Engineer: The target is an F5/8 type C domain-containing protein from Dictyosteliales.

Target sequence: MSTIPAGSIPCLANALLNLRSSTDYNADHGVKNSILNFSNSKETGRFDGSESWSSSILDKNQFIVAGSDSIKTFIAISTQGRGDHDQWVTSYKLRYSLDNVNWVEYNNGQVYNANTDRNSIVTLNLNPPIKARSIAIHPQSYHNHISLRWELHALPYSSNPNPSVQMGEVSIGDRTLNSGTGNRNVTRHVSFSHQFATVPMVSIGCKKVDAHTDAGQMRWQGVAQNITPNGFDLLFTTWGDNNVYDLTFDYVAIAFQ

Starting minibinder: MKEIVLNLYFNDDGEDQSRTVTVTLKDDGFLKVEDKGLDKIKDPRNREAAQYFKNLAMQALSQ

Backbone model:
């Protein structure tokens, strides 16, 4: 079993990094298929292409770059061969970039042994850890073809720039939904105390429901809409015979630059 | 069994969107993550924000 450190975040499986490659054998061999343990489904017969990324050129100049606009601290890398053919990378070196312009050879271009079969996962602990926006894996040798599945393991967000965070609550604040029947709604605007630099993502949770129904079915919903750097609207909805005395949601808004 | 459900709301390429992420700590101690459609978010900052929320939920249940 791999030695993946406890509490680390698998960046590729969680779509935290954008992938690009030097070359792809064809459209069915692209980097979208390079996620660790990527496989086609035998149970449903679903075919998603090659069970790895594969290059179109077989030399030492091939690579996959995984990167984003945020700095992460990478503590391990896992590699795997191609699942559906006898093809795998047998050694590689790493480069990384803090600014997505200037690239540094990890450990002075040290070459690391990788895989010897299709599916075994080989994990390299990165000592020292790599603090970077982007990492590139550069195959140096291979069996039959340059084909690769992989994963980058990073420290949780504590090593990355923190997002901007704002939170609070929003209520109907009156009895607008306390009469009538059928579909009824009201919108309440939330103004952030400080403008975000970018449009935030909003998570909401129900905090309070104070309502009446003769039929015994509770029917309420909240949805955040029209999200801007300055605020958002909460749409409060009820239906049927429900009469809402009050409905309150908590929210957390976050933005990355 | 413990579970965190996140309803995430955001604007992506000028359009309001939402995604639901569910993280479940099963009785056998393994996490189950349901995060359909996060990979289809176009803006990388929105993708990073969604992963941030998801990772917080995973960490909270892994304690």

Analyst: All structures and changes in binding here are computed predictions, not measurements.

Engineer: Does L8Y make this a better or a worse binder?

Analyst: A far worse one, by prediction. The binder's Leu8, in its first strand, rests against the target's Met201 and Ser203. With tyrosine, the model cannot place the binder reliably, which suggests the ring is too bulky for that spot.

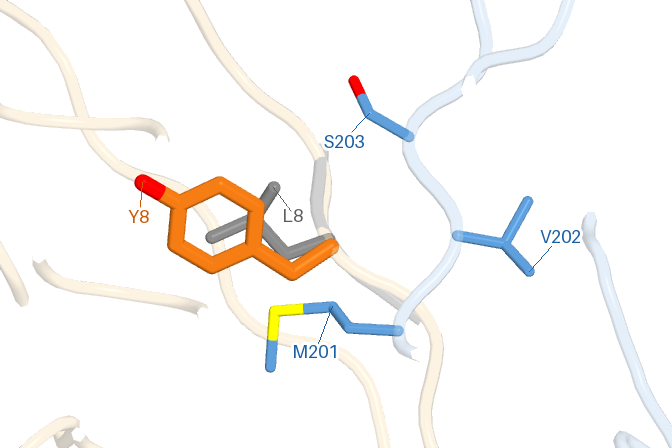
L8Y beside target Met201, Val202 and Ser203, with the old side chain gray, the new one orange and target residues blue. The close-ups each come from a single predicted structure, whose polar contacts are dashed; only those that persist from model to model count as bonds in the text.

Engineer: Say we make L8A instead. Gain, loss or no real change?

Analyst: A predicted loss. Alanine still meets target Met201 but no longer reaches Ser203. The binder shifts, and its Asn7 gains a backbone hydrogen bond to that serine. A methyl group probably fills too little space, so leucine stays.

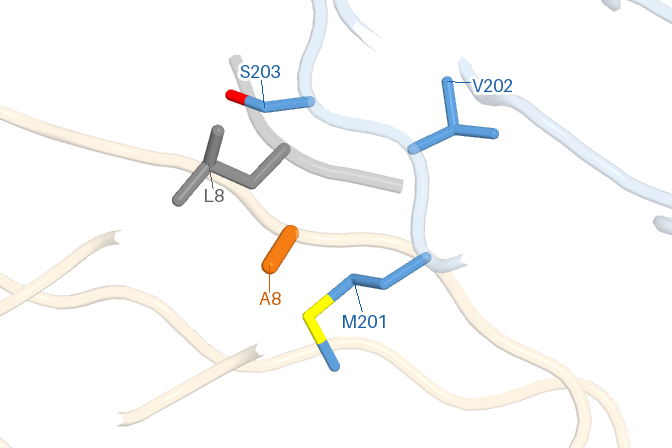
L8A with target Met201, Val202 and Ser203.

Engineer: In the model, does F10R tighten or loosen the complex?

Analyst: It loosens it. The binder's Phe10, also in the first strand, lies against target Met201. Arginine keeps that contact, touches target Val199 and hydrogen-bonds to its backbone. Binder Asn11 gains target Ile227, while binder Ala49 loses target Ile254. The additions apparently cannot offset trading an aromatic ring for a charge beside nonpolar residues.

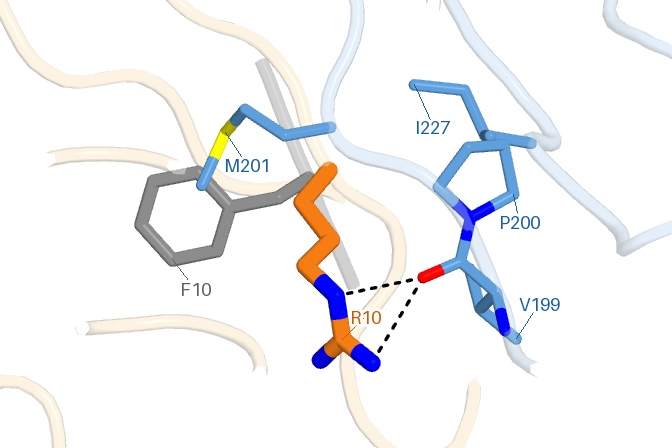
F10R with target Val199, Pro200, Met201 and Ile227.

Engineer: Can N7Q be regarded as beneficial?

Analyst: No, it is predicted to be inconsequential. The binder shifts, but either amide at this first-strand position only grazes the target's Val202, Ser203 and Ile204. Asparagine stays.

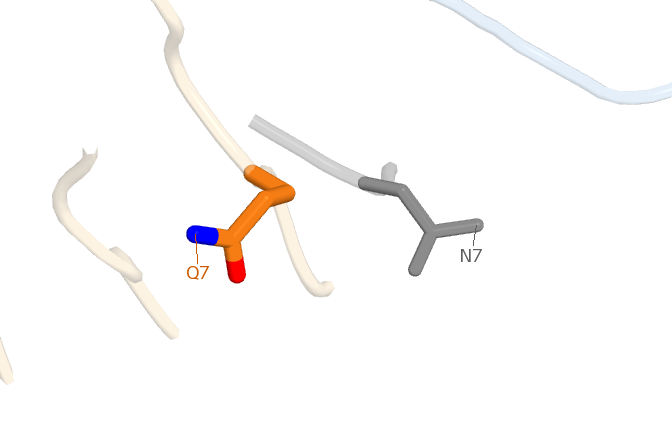
N7Q, with no target residue near enough to be drawn.

Engineer: After L31F, how well does the candidate bind?

Analyst: Better than before, the model predicts. Leu31, in the binder's third strand, has no consistent partner, whereas phenylalanine lies against Asn102 in a target loop. Meanwhile, binder Asp16 loses its packing against target Gln225. The new contact may help, though it need not be the cause. This becomes the best design so far.

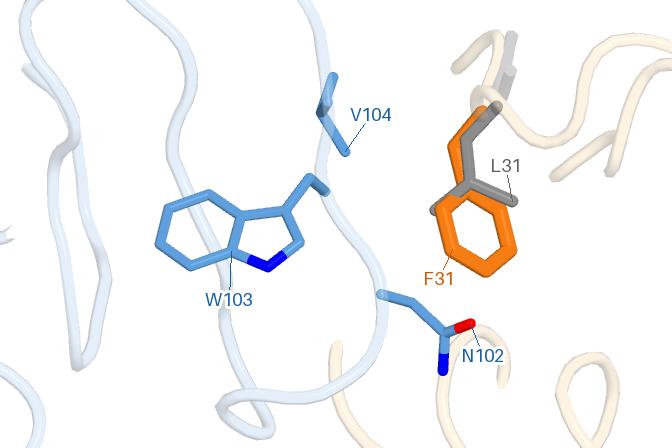
L31F with target Asn102, Trp103 and Val104.

Engineer: Building on that, does Y52M give a better or a worse binder?

Analyst: Neither; predicted binding is comparable. From the binder's helix, both tyrosine and methionine cover the target's Pro163, Ile254 and Phe256. This patch seems to need nonpolar bulk more than a ring or hydroxyl. Tyrosine stays.

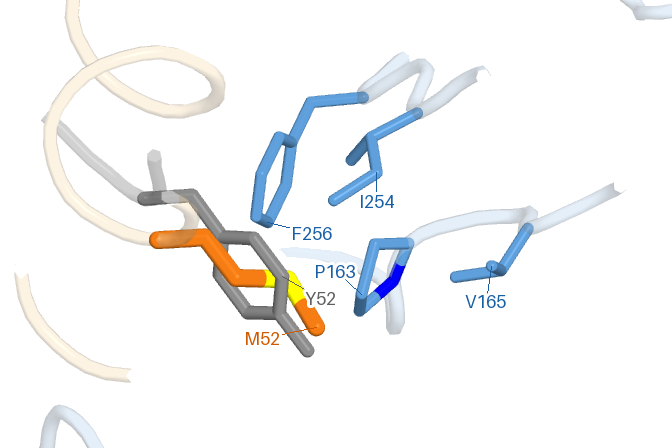
Y52M with target Pro163, Val165, Ile254 and Phe256.

Engineer: Suppose we introduce F53T. Gain, loss or no real change?

Analyst: A large predicted loss. Phe53 reaches from the binder's helix to Met201, Ser203, Val252 and Ile254 on the target's strands. Threonine merely brushes Ile254. Being small and polar, it probably leaves this mostly hydrophobic surface uncovered.

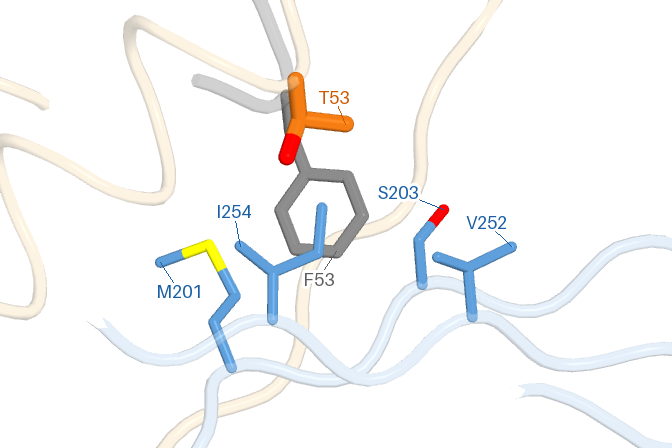
F53T with target Met201, Ser203, Val252 and Ile254.

Engineer: Does F53M tighten or loosen the modelled complex?

Analyst: It loosens it, though less than threonine does. Methionine keeps target Ser203 and Ile254 but gives up Met201 and Val252, and binder Arg45 loses target Phe256. A flexible nonpolar chain seems only a partial substitute for the broad ring, so phenylalanine stays.

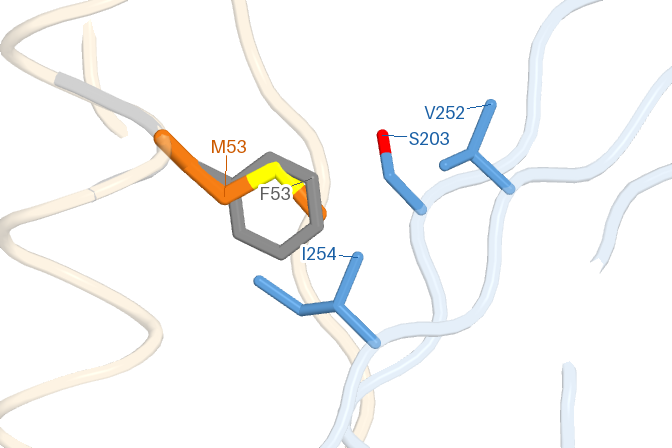
F53M with target Ser203, Val252 and Ile254.

Engineer: Is N7Q beneficial now that the binder carries Phe31?

Analyst: No, its computed effect is again negligible. Like asparagine, glutamine only skims target Val202, Ser203 and Ile204. The extra length finds nothing new to hold, and the mutation is dropped.

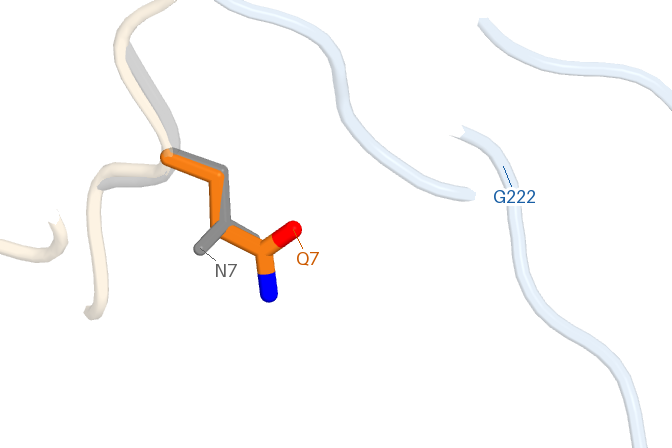
N7Q with target Gly222.

Engineer: How well does the candidate with Q51L bind?

Analyst: About as well as before, by prediction. Gln51 in the binder's helix hardly reaches target Leu98, and leucine is just as marginal beside target Asp99 and Arg133, charged residues that offer it little. The binder shifts and its Asp16 regains target Gln225, without net benefit. Glutamine stays.

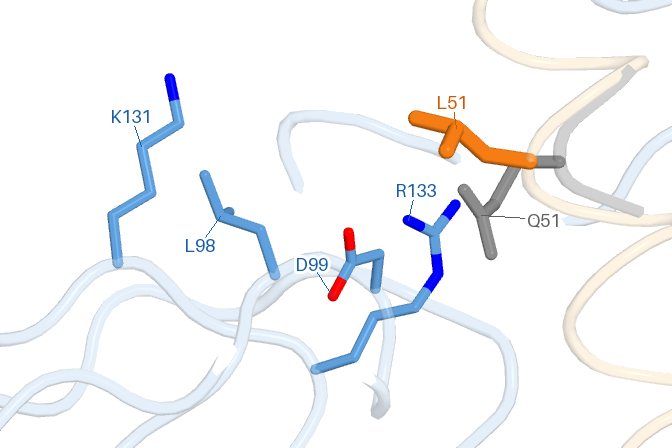
Q51L with target Leu98, Asp99, Lys131 and Arg133.

Engineer: Does F30Y make the binder better or worse?

Analyst: Neither, in the model. Phe30, in the binder's third strand, leans on target Arg95. With the added hydroxyl, the binder sits differently and the ring only brushes target Leu36. The arginine contact therefore looks dispensable, but the mutation is not kept.

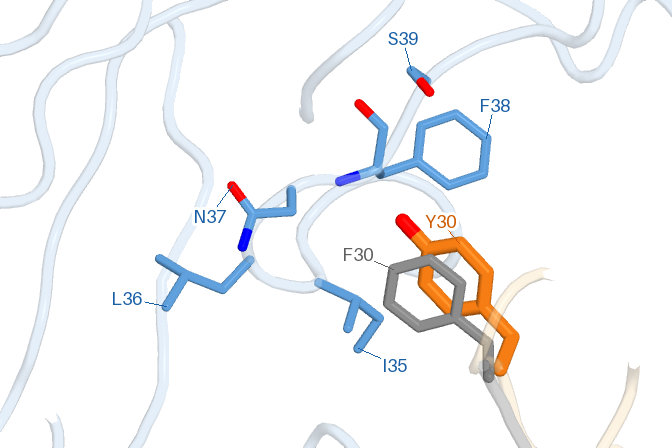
F30Y with target Ile35, Leu36, Asn37, Phe38 and Ser39.

Engineer: Say we put in F31R. Gain, loss or no real change?

Analyst: No real change is predicted. Arginine gives up the ring's contact with target Asn102 and finds no lasting partner, while the binder shifts and its Asp16 recovers target Gln225. That might compensate, or the Asn102 contact may matter little; the contacts do not settle why phenylalanine beats leucine. The binder keeps Phe31.

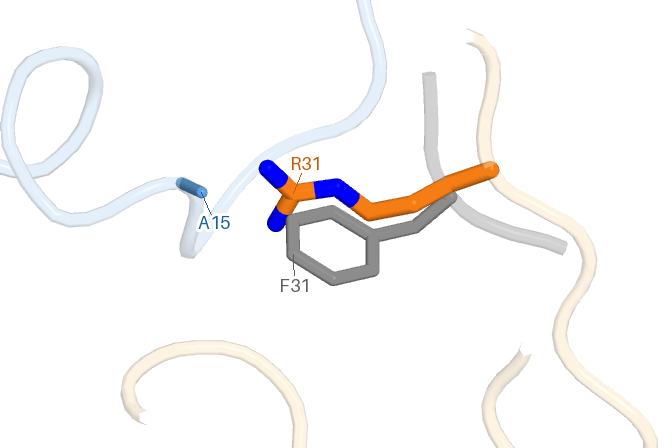
F31R with target Ala15.

Engineer: In the model, does F10P tighten or loosen the complex?

Analyst: It loosens it greatly. Phenylalanine rests on target Met201, but with proline no dependable binding arrangement emerges. Proline lacks a backbone NH and fits strands poorly, so it may distort the neighbouring backbone pairing between binder Tyr9 and target Val202.

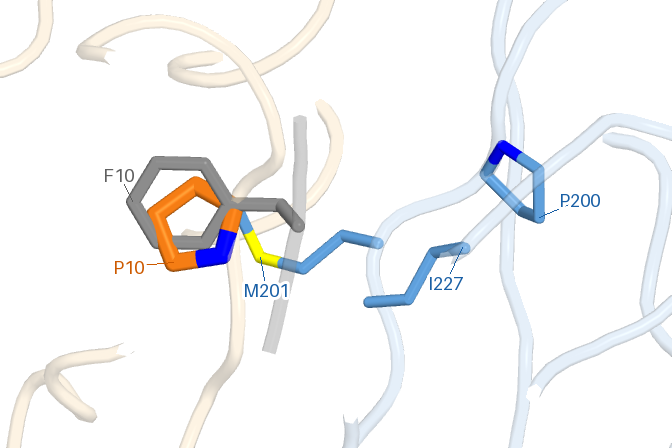
F10P with target Pro200, Met201 and Ile227.

Engineer: Does F30I help the binder engage the target?

Analyst: No, it makes little predicted difference. The ring's packing against target Arg95 gives way to glancing contacts with target Arg95 and Trp103. As with tyrosine, weakening that contact seems to cost little. Phenylalanine stays.

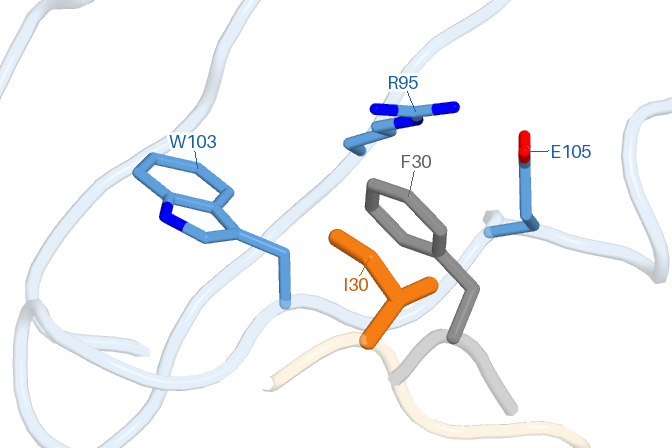
F30I with target Arg95, Trp103 and Glu105.

Engineer: After Q51S, how good is binding?

Analyst: It is expected to be much the same. Glutamine's faint contact with target Leu98 becomes an equally faint one between serine and target Ser70. This helix position appears too peripheral for size or polarity to matter much, and it remains glutamine.

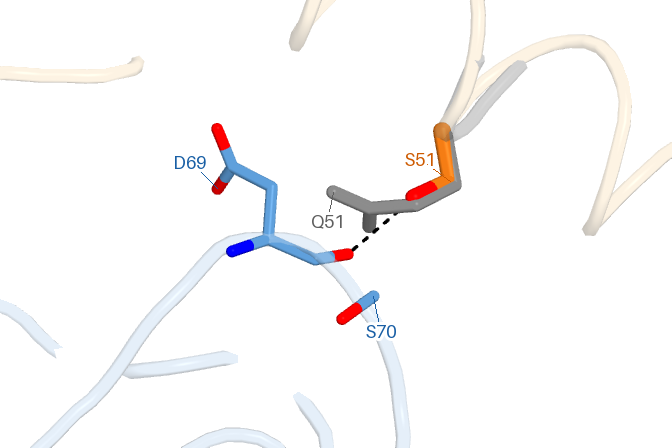
Q51S with target Asp69 and Ser70.

Engineer: Is the D16E candidate a better or a worse binder?

Analyst: A better one, by prediction. In the best design so far, Asp16 on the binder's second strand hydrogen-bonds to the backbone of target Asn226. Glutamate keeps that bond and also lies against target Gln225. Other candidates regain that packing without improving, so the extra methylene may also position the carboxylate better. The mutation is carried forward.

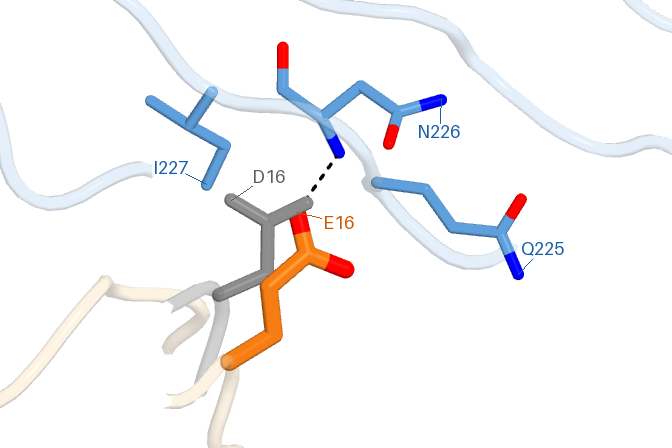
D16E with target Gln225, Asn226 and Ile227.

Engineer: Say we add N11V. Gain, loss or no real change?

Analyst: A predicted gain. Asn11, in the binder's first strand, scarcely meets target Val199, whereas valine settles against it. Valine matches that nonpolar partner and favors strand conformations, and either property could contribute. This is now the best design so far.

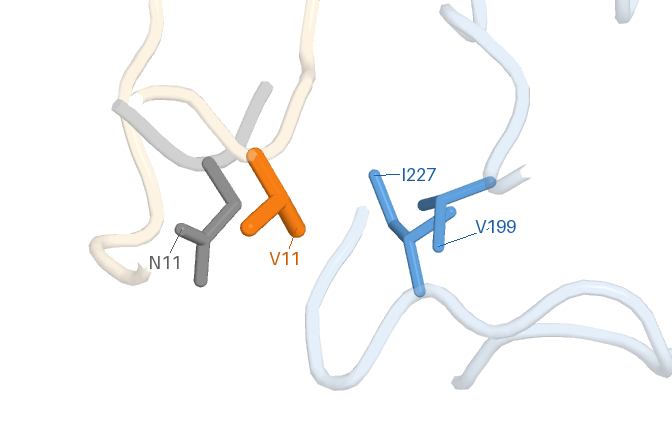
N11V with target Val199 and Ile227.

Engineer: Does N55Q tighten or loosen the modelled complex?

Analyst: Neither. Asn55 in the binder's helix rests against target Leu98, while the longer glutamine leaves it and only grazes target Tyr157. That loop contact seems to contribute little, and asparagine stays.

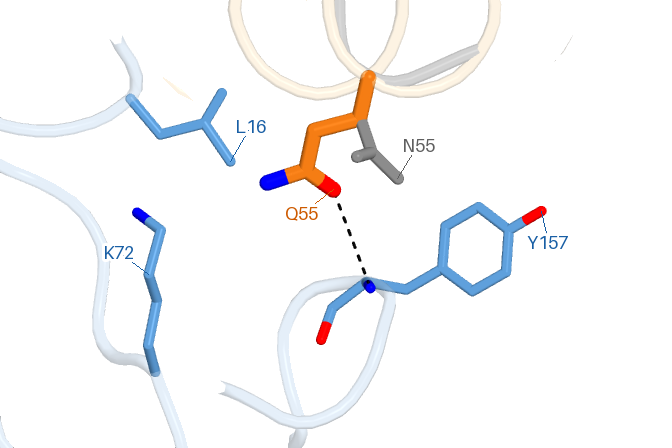
N55Q with target Leu16, Lys72 and Tyr157.

Engineer: Which design is best overall?

Analyst: The one combining L31F, D16E and N11V. It is predicted to bind far better than the start, and its interface is modelled with confidence.

Its sequence: MKEIVLNLYFVDDGEEQSRTVTVTLKDDGFFKVEDKGLDKIKDPRNREAAQYFKNLAMQALSQ

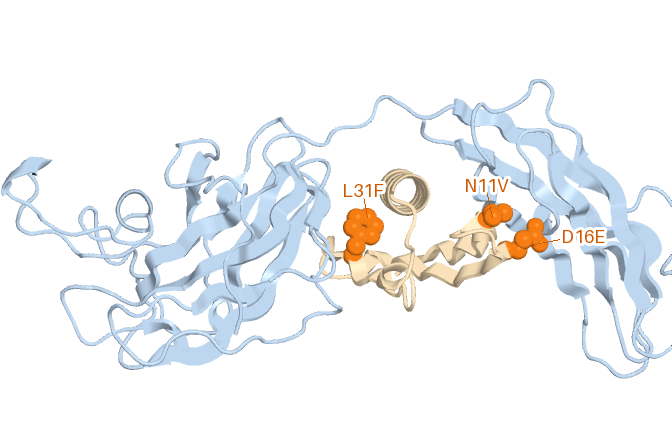
The whole final complex, with the target pale blue, the binder pale orange and side chains that differ from the start as orange spheres.

Engineer: What does this target want from a binder?

Analyst: The predictions favor well-fitted nonpolar side chains over the target's Met201, Ser203, Val252 and Ile254: leucine at binder position 8 and phenylalanine at 10 and 53. Beside them, position 52 accepts tyrosine or methionine. The binder's first strand also pairs backbone to backbone with the target, through binder Asn7 and Tyr9 to target Ile204 and Val202.

Around that core, they favor valine at binder position 11 against target Val199, and glutamate at 16 reaching the backbone of target Asn226 and Ile227. At binder position 31, phenylalanine is preferred to leucine, though arginine does about as well as phenylalanine. Binder positions 7, 30, 51 and 55 tolerate the mutations tried.

The changes to avoid in the binder are a much larger or smaller residue at 8, arginine or proline at 10, and threonine or methionine in place of the ring at 53.